# Designing a minibinder against an archaeal DNA methyltransferase

## The binding surface

The binder covers a patch of helices and adjoining loops on an archaeal methylated-DNA–protein-cysteine methyltransferase, a DNA repair protein. All structures and binding effects here are computed predictions, with no experiments behind them.

Target sequence: MTDTDIIFSPALDCYLELIYNSGLSSIRFIRCKDKMIHKRTFNTTVELEEYFRGERTEFSCEVDLSNLSDFVRRVLEETRKIKYGTVVTYSDLSRRIGSNAVRAVGGALGRNPVPIIIPCHRVVAKNGIGGYSCGVDMKIKLLELERKHLSNNL

Starting binder, 67 residues: MSEEEEFKAVDKLDEELERRLEEIESEEELYRVFLELARKYGLDPNGEMTQFVYESFLEDLREMMRQ

Backbone model:
């Protein structure tokens, strides 16, 4: 059964549309609320609200990655292990999955259906911020949020 | 092909294409070289990992040509 929830992120100044199937399966960033909502508060919704307030550093929700290939799932599972307030490089991440094909890993990160929960924003280039599927501005805001609140959550 | 063998083959394709990138002057040439290397390393050029690598190089080439 598919369920939908929408939350507003003051930190990102946008809405997040959450889509659930067998677990959280998709997060989309949308600019304005244009939908009628069937309110159904999942644990993930509460956790994201806490995250945006700087009160949460880890998520416990089940994520539905069943539509993704084994390779993409492996990359995203390793990405989920990257700790709040830290970053790794694409090279570091590729090494963790036993590959030196950094470009393939970057492509897999672009397939992340649930940003923030799987923190692809914490993967950066060696000499810069790198790309982000939802825009580099969002990546910067997420990293700044985490840096700002890091001492409060250690 | 096992996942481990595919990783190694994709790694080689990536490494070799990186070395040749500065000599590639068009998208058509990039695709031709990409197909040559995929064949060389026994990769399906339409495979997911192989396509991720190609798309990344295509992005870089387009950026280089814009400059």
């Amino acid at each position: 059964m598919t369920d939908t929830d929408i939350i507003f992120s003051p930190a990102l100044d946008c809405y997040l549309e959450l889509i659930y199937n067998s677990g959280l399966s998709s997060i989309r960033f949308i600019r304005c609320k244009d939908k009628m909502i069937h309110k159904r508060t999942f644990n993930t919704t509460v956790e994201l609200e806490e995250y945006f307030r700087g009160e949460r550093t880890e998520f416990s929700c089940e994520v539905d990655l069943s539509n993704l290939s084994d390779f993409v799932r492996r990359v995203l599972e390793e990405t989920r292990k990257i700790k709040y307030g830290t970053v790794v490089t694409y090279s570091d991440l590729s090494r963790r999955i036993g590959s030196n094909a950094v470009r393939a890993v970057g492509g897999a990160l672009g397939r992340n259906p649930v940003p923030i929960i799987i923190p692809c924003h914490r993967v950066v280039a060696k000499n810069g911020i790198g790309g982000y599927s939802c825009g580099v501005d969002m990546k910067i805001k997420l990293l700044e949020l985490e840096r700002k609140h890091l001492s409060n959550n250690l | 092909m096992s996942e481990e063998e595919e990783f190694k083959a994709v790694d080689k394709l990536d490494e070799e294409l990186e070395r040749r990138l500065e000599e590639i002057e068009s998208e058509e040439e990039l695709y031709r070289v990409f197909l040559e290397l995929a064949r060389k390393y026994g990769l399906d050029p339409n495979g997911e990992m192989t396509q991720f690598v190609y798309e990344s190089f295509l992005e870089d080439l387009r950026e280089m040509m814009r400059q």

On the target, one side of the patch comprises loop residue S69 and helical residues F71, V72 and R74. On the other, a loop from G98 to A101 leads into a helix carrying V102, R103, A104, G107, A108 and R111. The binder meets this surface with helices 1 and 3.

Each step is compared with the parent sequence, meaning the best design so far. Substitutions are always in the binder.

## Helix 3 and its surroundings

Q: Step 1 makes E3D/V53R, in helices 1 and 3. What happens?

A: The variant is far less likely to bind, by the model, which cannot place it reliably. Binder E3 forms a salt bridge with target R74, and V53 rests against target A104. Aspartate may fall short, or arginine may crowd a spot near the positive R103; the pair cannot tell us which.

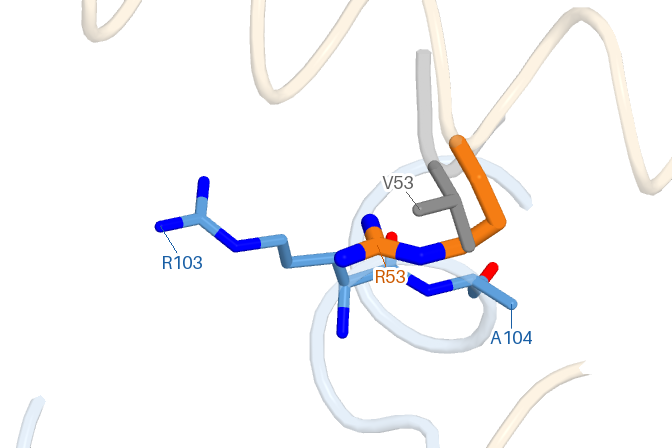
V53R near target R103 and A104, overlaid on the parent pose, with the old side chain gray, the new one orange and target residues blue. Only one of the repeated predictions is pictured each time, with dashes for its possible hydrogen bonds; the text counts only contacts that most of the models share.

Q: Step 2 tries F52A/V53S, both in helix 3. How does it compare?

A: Binding becomes far less likely in the model, and the pose is uncertain. The binder's F52 ring covers target F71, V72, A104, G107, A108 and R111, with V53 beside it on A104. Shrinking both probably leaves this largely nonpolar patch uncovered.

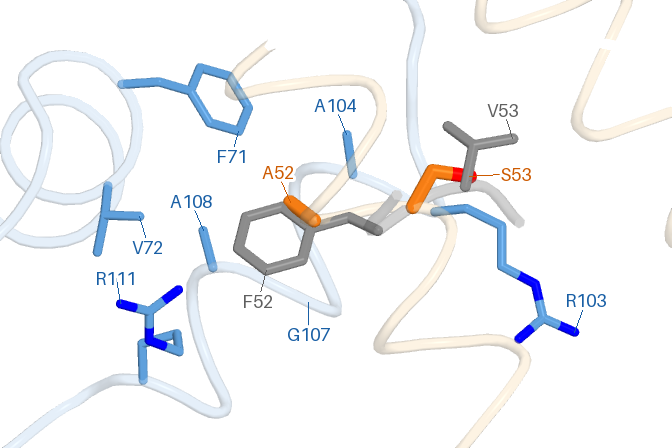
F52A/V53S with target F71, V72, A104, G107, A108 and R111.

Q: What does step 3, M49Y in helix 3, do?

A: It makes binding less likely, by the model. Tyrosine touches target F71 as methionine does, but binder D14 no longer lies against target R103. A rigid ring may settle less easily here than a flexible chain.

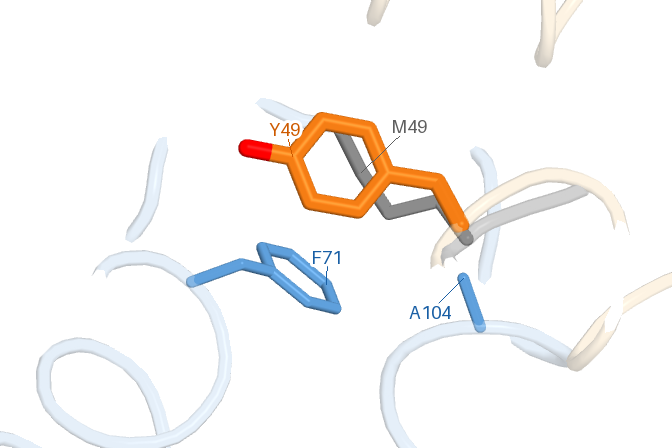
M49Y beside target F71 and A104.

## Around target R103 and R111

Q: Step 4 puts D14M into helix 1. What follows?

A: The model rates it far less likely to bind and finds no dependable pose. Binder D14 sits against target R103 in a salt bridge. Methionine has no charge to offer the arginine, a plausible cause.

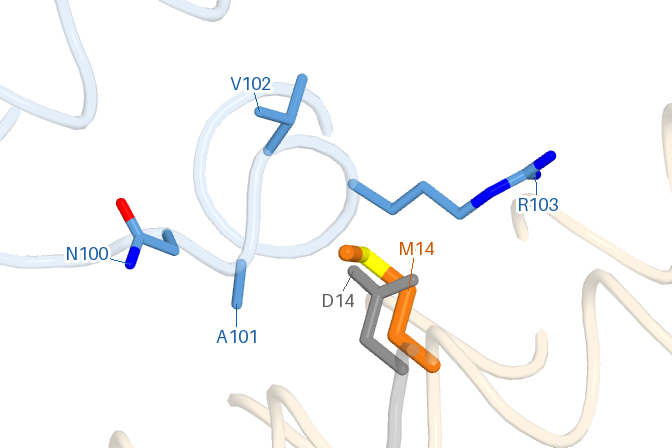
D14M beside target N100, A101, V102 and R103.

Q: How does E3Q/F52E, in helices 1 and 3, fare in step 5?

A: It is predicted to be far less likely to bind, with no trustworthy placement. Glutamine cannot keep the salt bridge to target R74, and glutamate puts a charge where the ring covers nonpolar surface. The latter looks costly, though neither is tested alone.

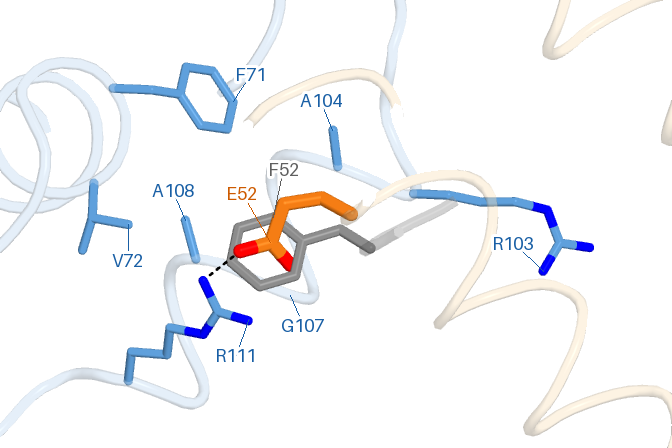
F52E facing target F71, V72, A104, G107, A108 and R111.

Q: Step 6 is D14G, in helix 1. What is the result?

A: The modelled chance of binding falls sharply, and the pose is unresolved. Glycine removes the partner for target R103 and may loosen the helix. Since long methionine also fares poorly, the missing carboxylate is the simplest shared explanation.

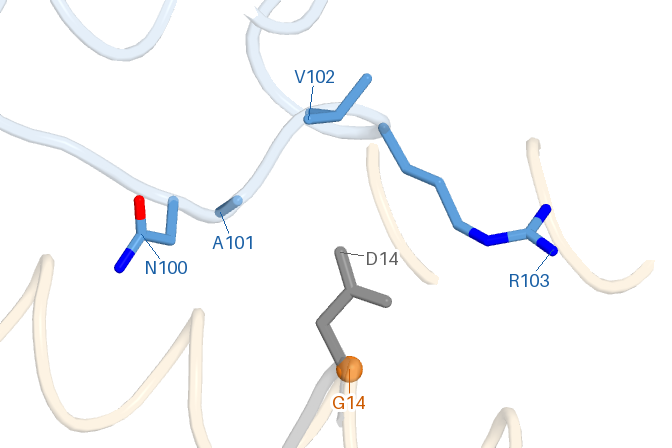
D14G, overlaid on the parent pose, near target A101, V102 and R103.

Q: What comes of E48L, in helix 3, at step 7?

A: By the model, this design is less likely to bind. Binder E48 hydrogen-bonds to target S69 and pairs with R111, whereas leucine only grazes S69, V72 and R111. This edge appears to suit a polar group.

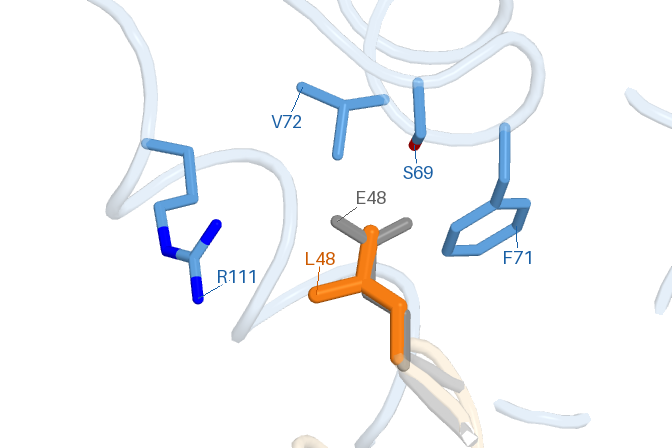
E48L with target S69, F71, V72 and R111.

## Helix 1 and the target loop

Q: Step 8 introduces V10A in helix 1. What is its effect?

A: The model finds binding less likely. Both valine and alanine just brush target A101, but neighbouring binder D11 loses its close fit against that residue. Valine may help seat this turn of the helix.

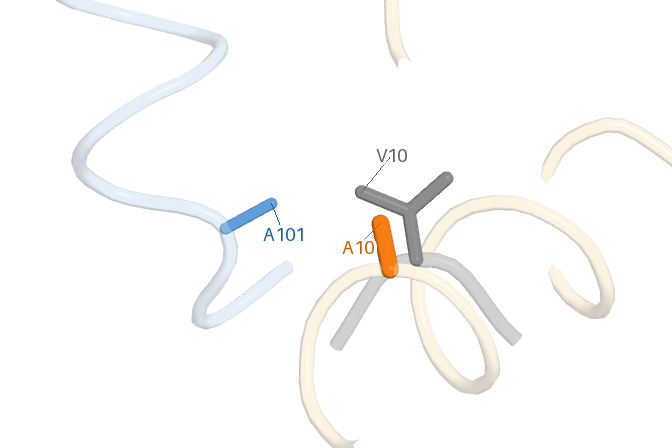
V10A beside target A101.

Q: Step 9 combines D14F/S56L, in helices 1 and 3. How does it do?

A: It comes out far less likely to bind, and the model settles on no pose. Binder D14 pairs with target R103, while S56 hydrogen-bonds to it. Both new side chains are nonpolar and can replace neither interaction, although their separate costs are unknown.

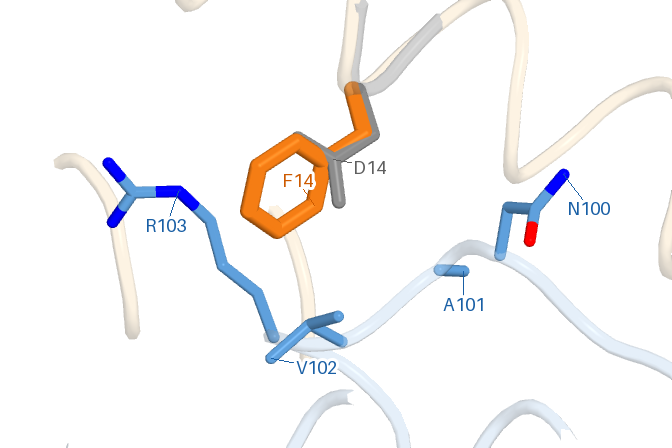
D14F, overlaid on the parent pose, near target A101, V102 and R103.

Q: What about E3M/D11Y/F52G/S56K, across helices 1 and 3, in step 10?

A: Predicted binding is far less likely, with no reliable complex. The substitutions remove the acid facing target R74, replace D11's carboxylate, which hydrogen-bonds to S99 and the N100 and A101 backbone, delete the F52 ring, and bring a positive charge toward R103. Any of these could contribute.

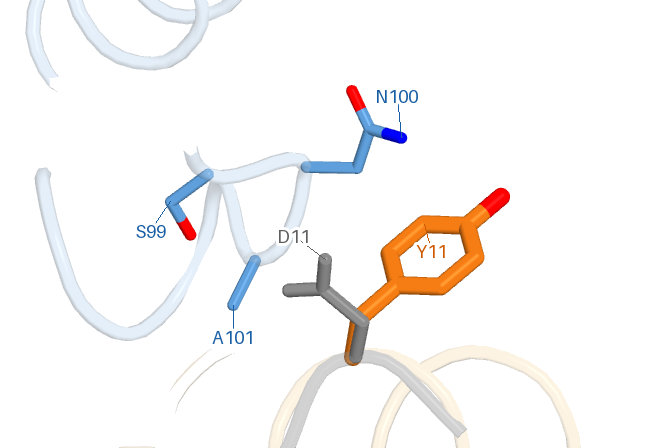
D11Y, overlaid on the parent pose, beside target S99, N100 and A101.

Q: Step 11 makes D11Q in helix 1. Where does that lead?

A: This design is more likely to bind, by the model, and becomes the parent sequence. Glutamine gives up aspartate's hydrogen bonds to the loop and leans on target F71 and A101. The pose shifts: binder F7 leaves F71, G98 and S99, E3 pairs with R111, and E4 reaches S69 and the D70 backbone. The gain may belong to the whole rearrangement.

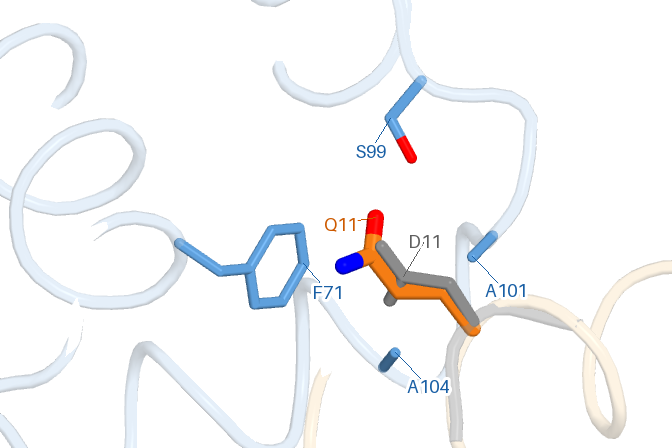
D11Q with target F71, S99, A101 and A104, the old binder overlaid on the new pose.

Q: Step 12 adds D14N in helix 1. What changes?

A: The model considers it far less likely to bind. In the parent, D14 touches target A101 and R103 and hydrogen-bonds to the R103 and A104 backbone. Asparagine only rests on R103, and the pose moves, returning binder E3 to R74. The two side chains are similar in size, so charge probably matters: the free backbone NH groups at the start of a helix welcome a carboxylate.

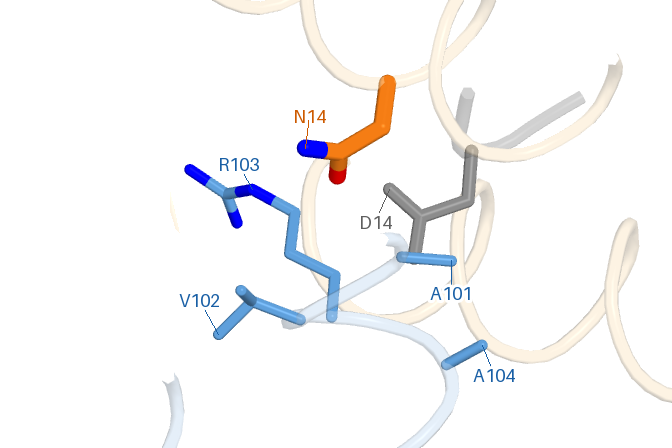
D14N with target A101, V102, R103 and A104.

## The ends of the interface

Q: How does D60G, in helix 3, turn out in step 13?

A: Binding is computed to be far less likely, and no clear pose emerges. Binder D60 forms a salt bridge with target R103. Glycine removes it and may also weaken the helix.

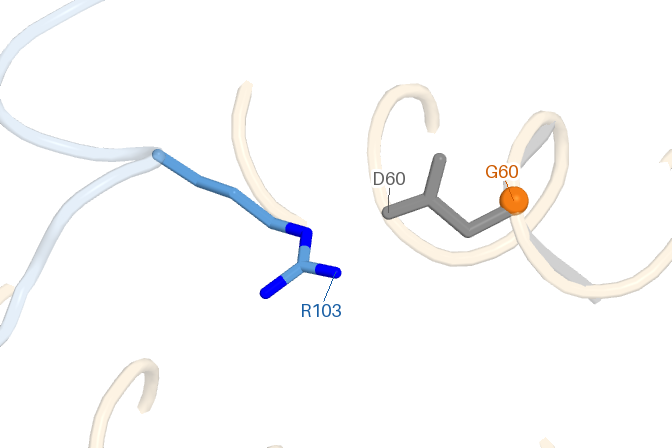
D60G, overlaid on the parent pose, beside target R103.

Q: Step 14 tests E4K, early in helix 1. What does the model say?

A: The variant is about as likely to bind as the parent, which stays. Binder E4 touches target S69 and D70 and hydrogen-bonds to the D70 backbone; lysine makes no lasting contact. The pose shifts, bringing binder E3 to R74 and F7 to F71 and G98, which may compensate.

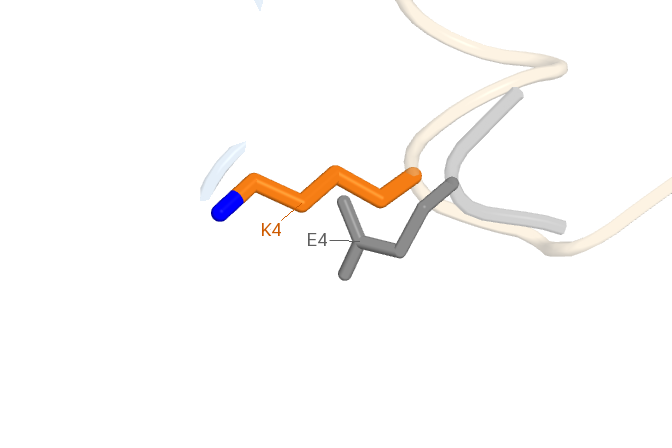
E4K, with the old binder overlaid on the new pose and no target residue near enough to draw.

Q: Step 15 pairs E3Q/E4L in helix 1. What is the outcome?

A: The pair makes binding more likely, by the model, and joins D11Q in the parent sequence. Position 3 trades target S69 and R111 for contact with F71 and a hydrogen bond to R74. Position 4 leaves S69 and D70 for G98. In the shifted pose, binder F7 gains F71, I97 and G98. Added nonpolar contact may help, but neither substitution is isolated.

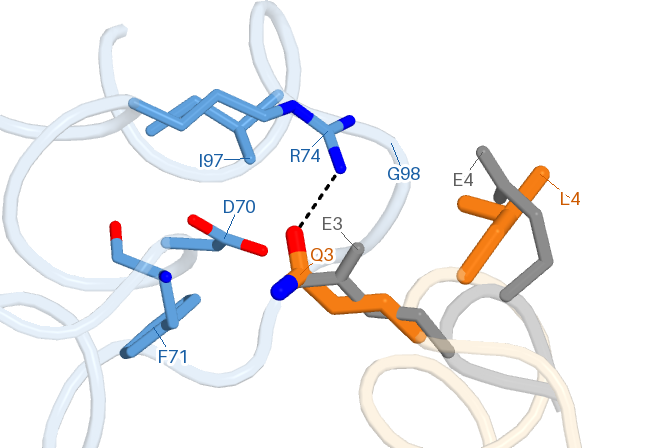
E3Q/E4L with target D70, F71, R74, I97 and G98, the old binder overlaid on the new pose.

## The face from target S99 to R103

Q: Step 16 makes L4E/F7D/Q11S/D14E, all in helix 1. How does it compare?

A: The model judges it more likely to bind, so all four substitutions are carried forward. The restored E4 loses leucine's contact with target G98, and binder Q3 lets go of F71 and R74. D7 exchanges the ring's broad contact, including F71, I97 and V105, for a closer focus on the loop, hydrogen-bonding to S99 and the N100 backbone. S11 lies against N100 and A101 without glutamine's hydrogen bond.

Binder E14 lacks D14's salt bridge to R103, but its hydrogen bonds extend from the R103 backbone to those of V102 and A104. M49 also gains A104. Better capping of the target helix is a reasonable explanation, though the credit belongs to the set.

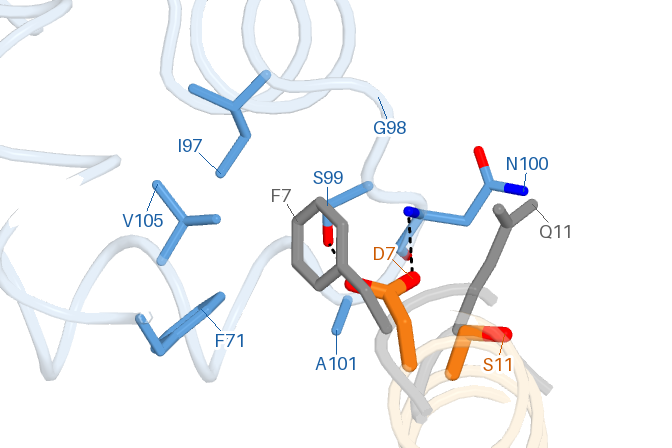
F7D and Q11S with target F71, I97, G98, S99, N100, A101 and V105.

Q: What does S11D/E18F, in helix 1, do in step 17?

A: It leaves the design far less likely to bind, by the model. D11 keeps target N100 but loses A101, and F18 only skims R103, where E18 forms a salt bridge. Binder D7 loses its hydrogen bonds to the loop, and E14 its bond to A104. Aspartate at 11, present in the starting binder, may now repel D7 and E14, but the lost salt bridge could matter as much.

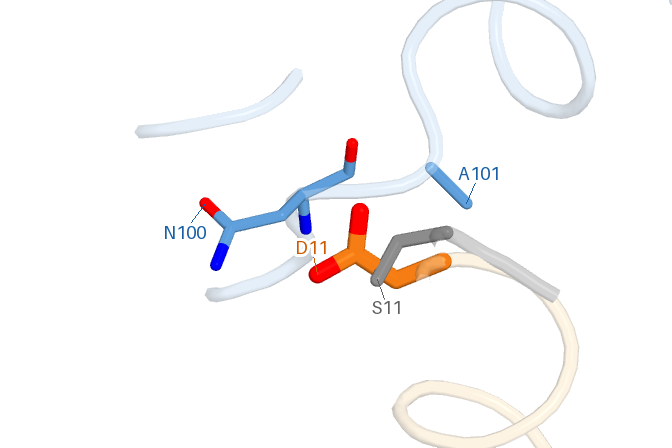
S11D beside target N100 and A101.

Q: Step 18 brings V10Y/E48D/S56G/D60E, in helices 1 and 3. What results?

A: The design is far less likely to bind in the model, and its placement is unreliable. Tyrosine adds bulk at target A101, aspartate shortens the reach to S69, glycine removes the hydroxyl facing R103, and glutamate lengthens another R103 partner. Their effects cannot be separated.

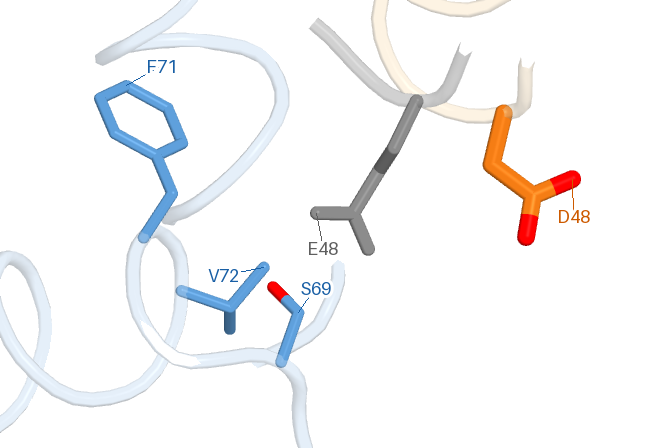
E48D, overlaid on the parent pose, near target S69, F71 and V72.

## What this target wants

The best design comes from step 16 and differs from the start by E3Q/F7D/D11S/D14E. By the model it is far more likely to bind than the starting binder, and its predicted interface is confident.

Final binder: MSQEEEDKAVSKLEEELERRLEEIESEEELYRVFLELARKYGLDPNGEMTQFVYESFLEDLREMMRQ

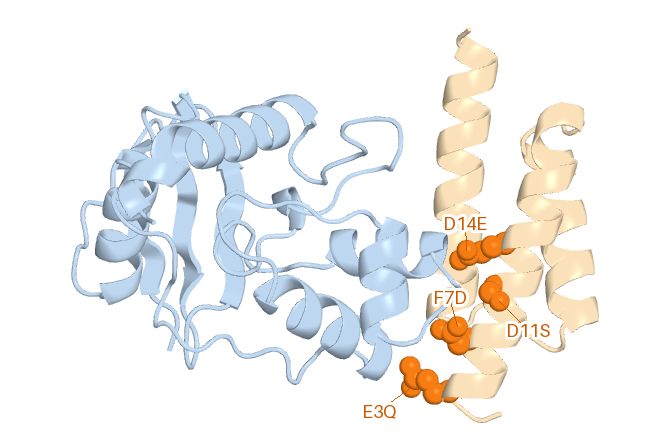
The final complex, with the target pale blue, the binder pale orange and side chains that differ from the start as orange spheres.

The predictions favor polar partners around target R103: acids at binder positions 18 and 60 and serine at 56, with F57 alongside. They favor a carboxylate at 14, where glutamate caps the backbone from V102 to A104. Along the target loop, the preferred combination is D7 for hydrogen bonds, with V10 and a small, neutral S11 against A101.

On helix 3, they favor nonpolar cover for the target patch around F71 and A104, provided by F52, flexible M49 and V53, with E48 reaching S69 at the edge. Positions 3 and 4 make no steady contact in the final design.

The predictions argue against neutral residues at 14, glycine at 60, leucine at 48, tyrosine at 49 and alanine at 10. With less certainty, because these substitutions come only in groups, they also discourage removing the F52 ring, placing positive charge near R103, and crowding another acid between D7 and E14.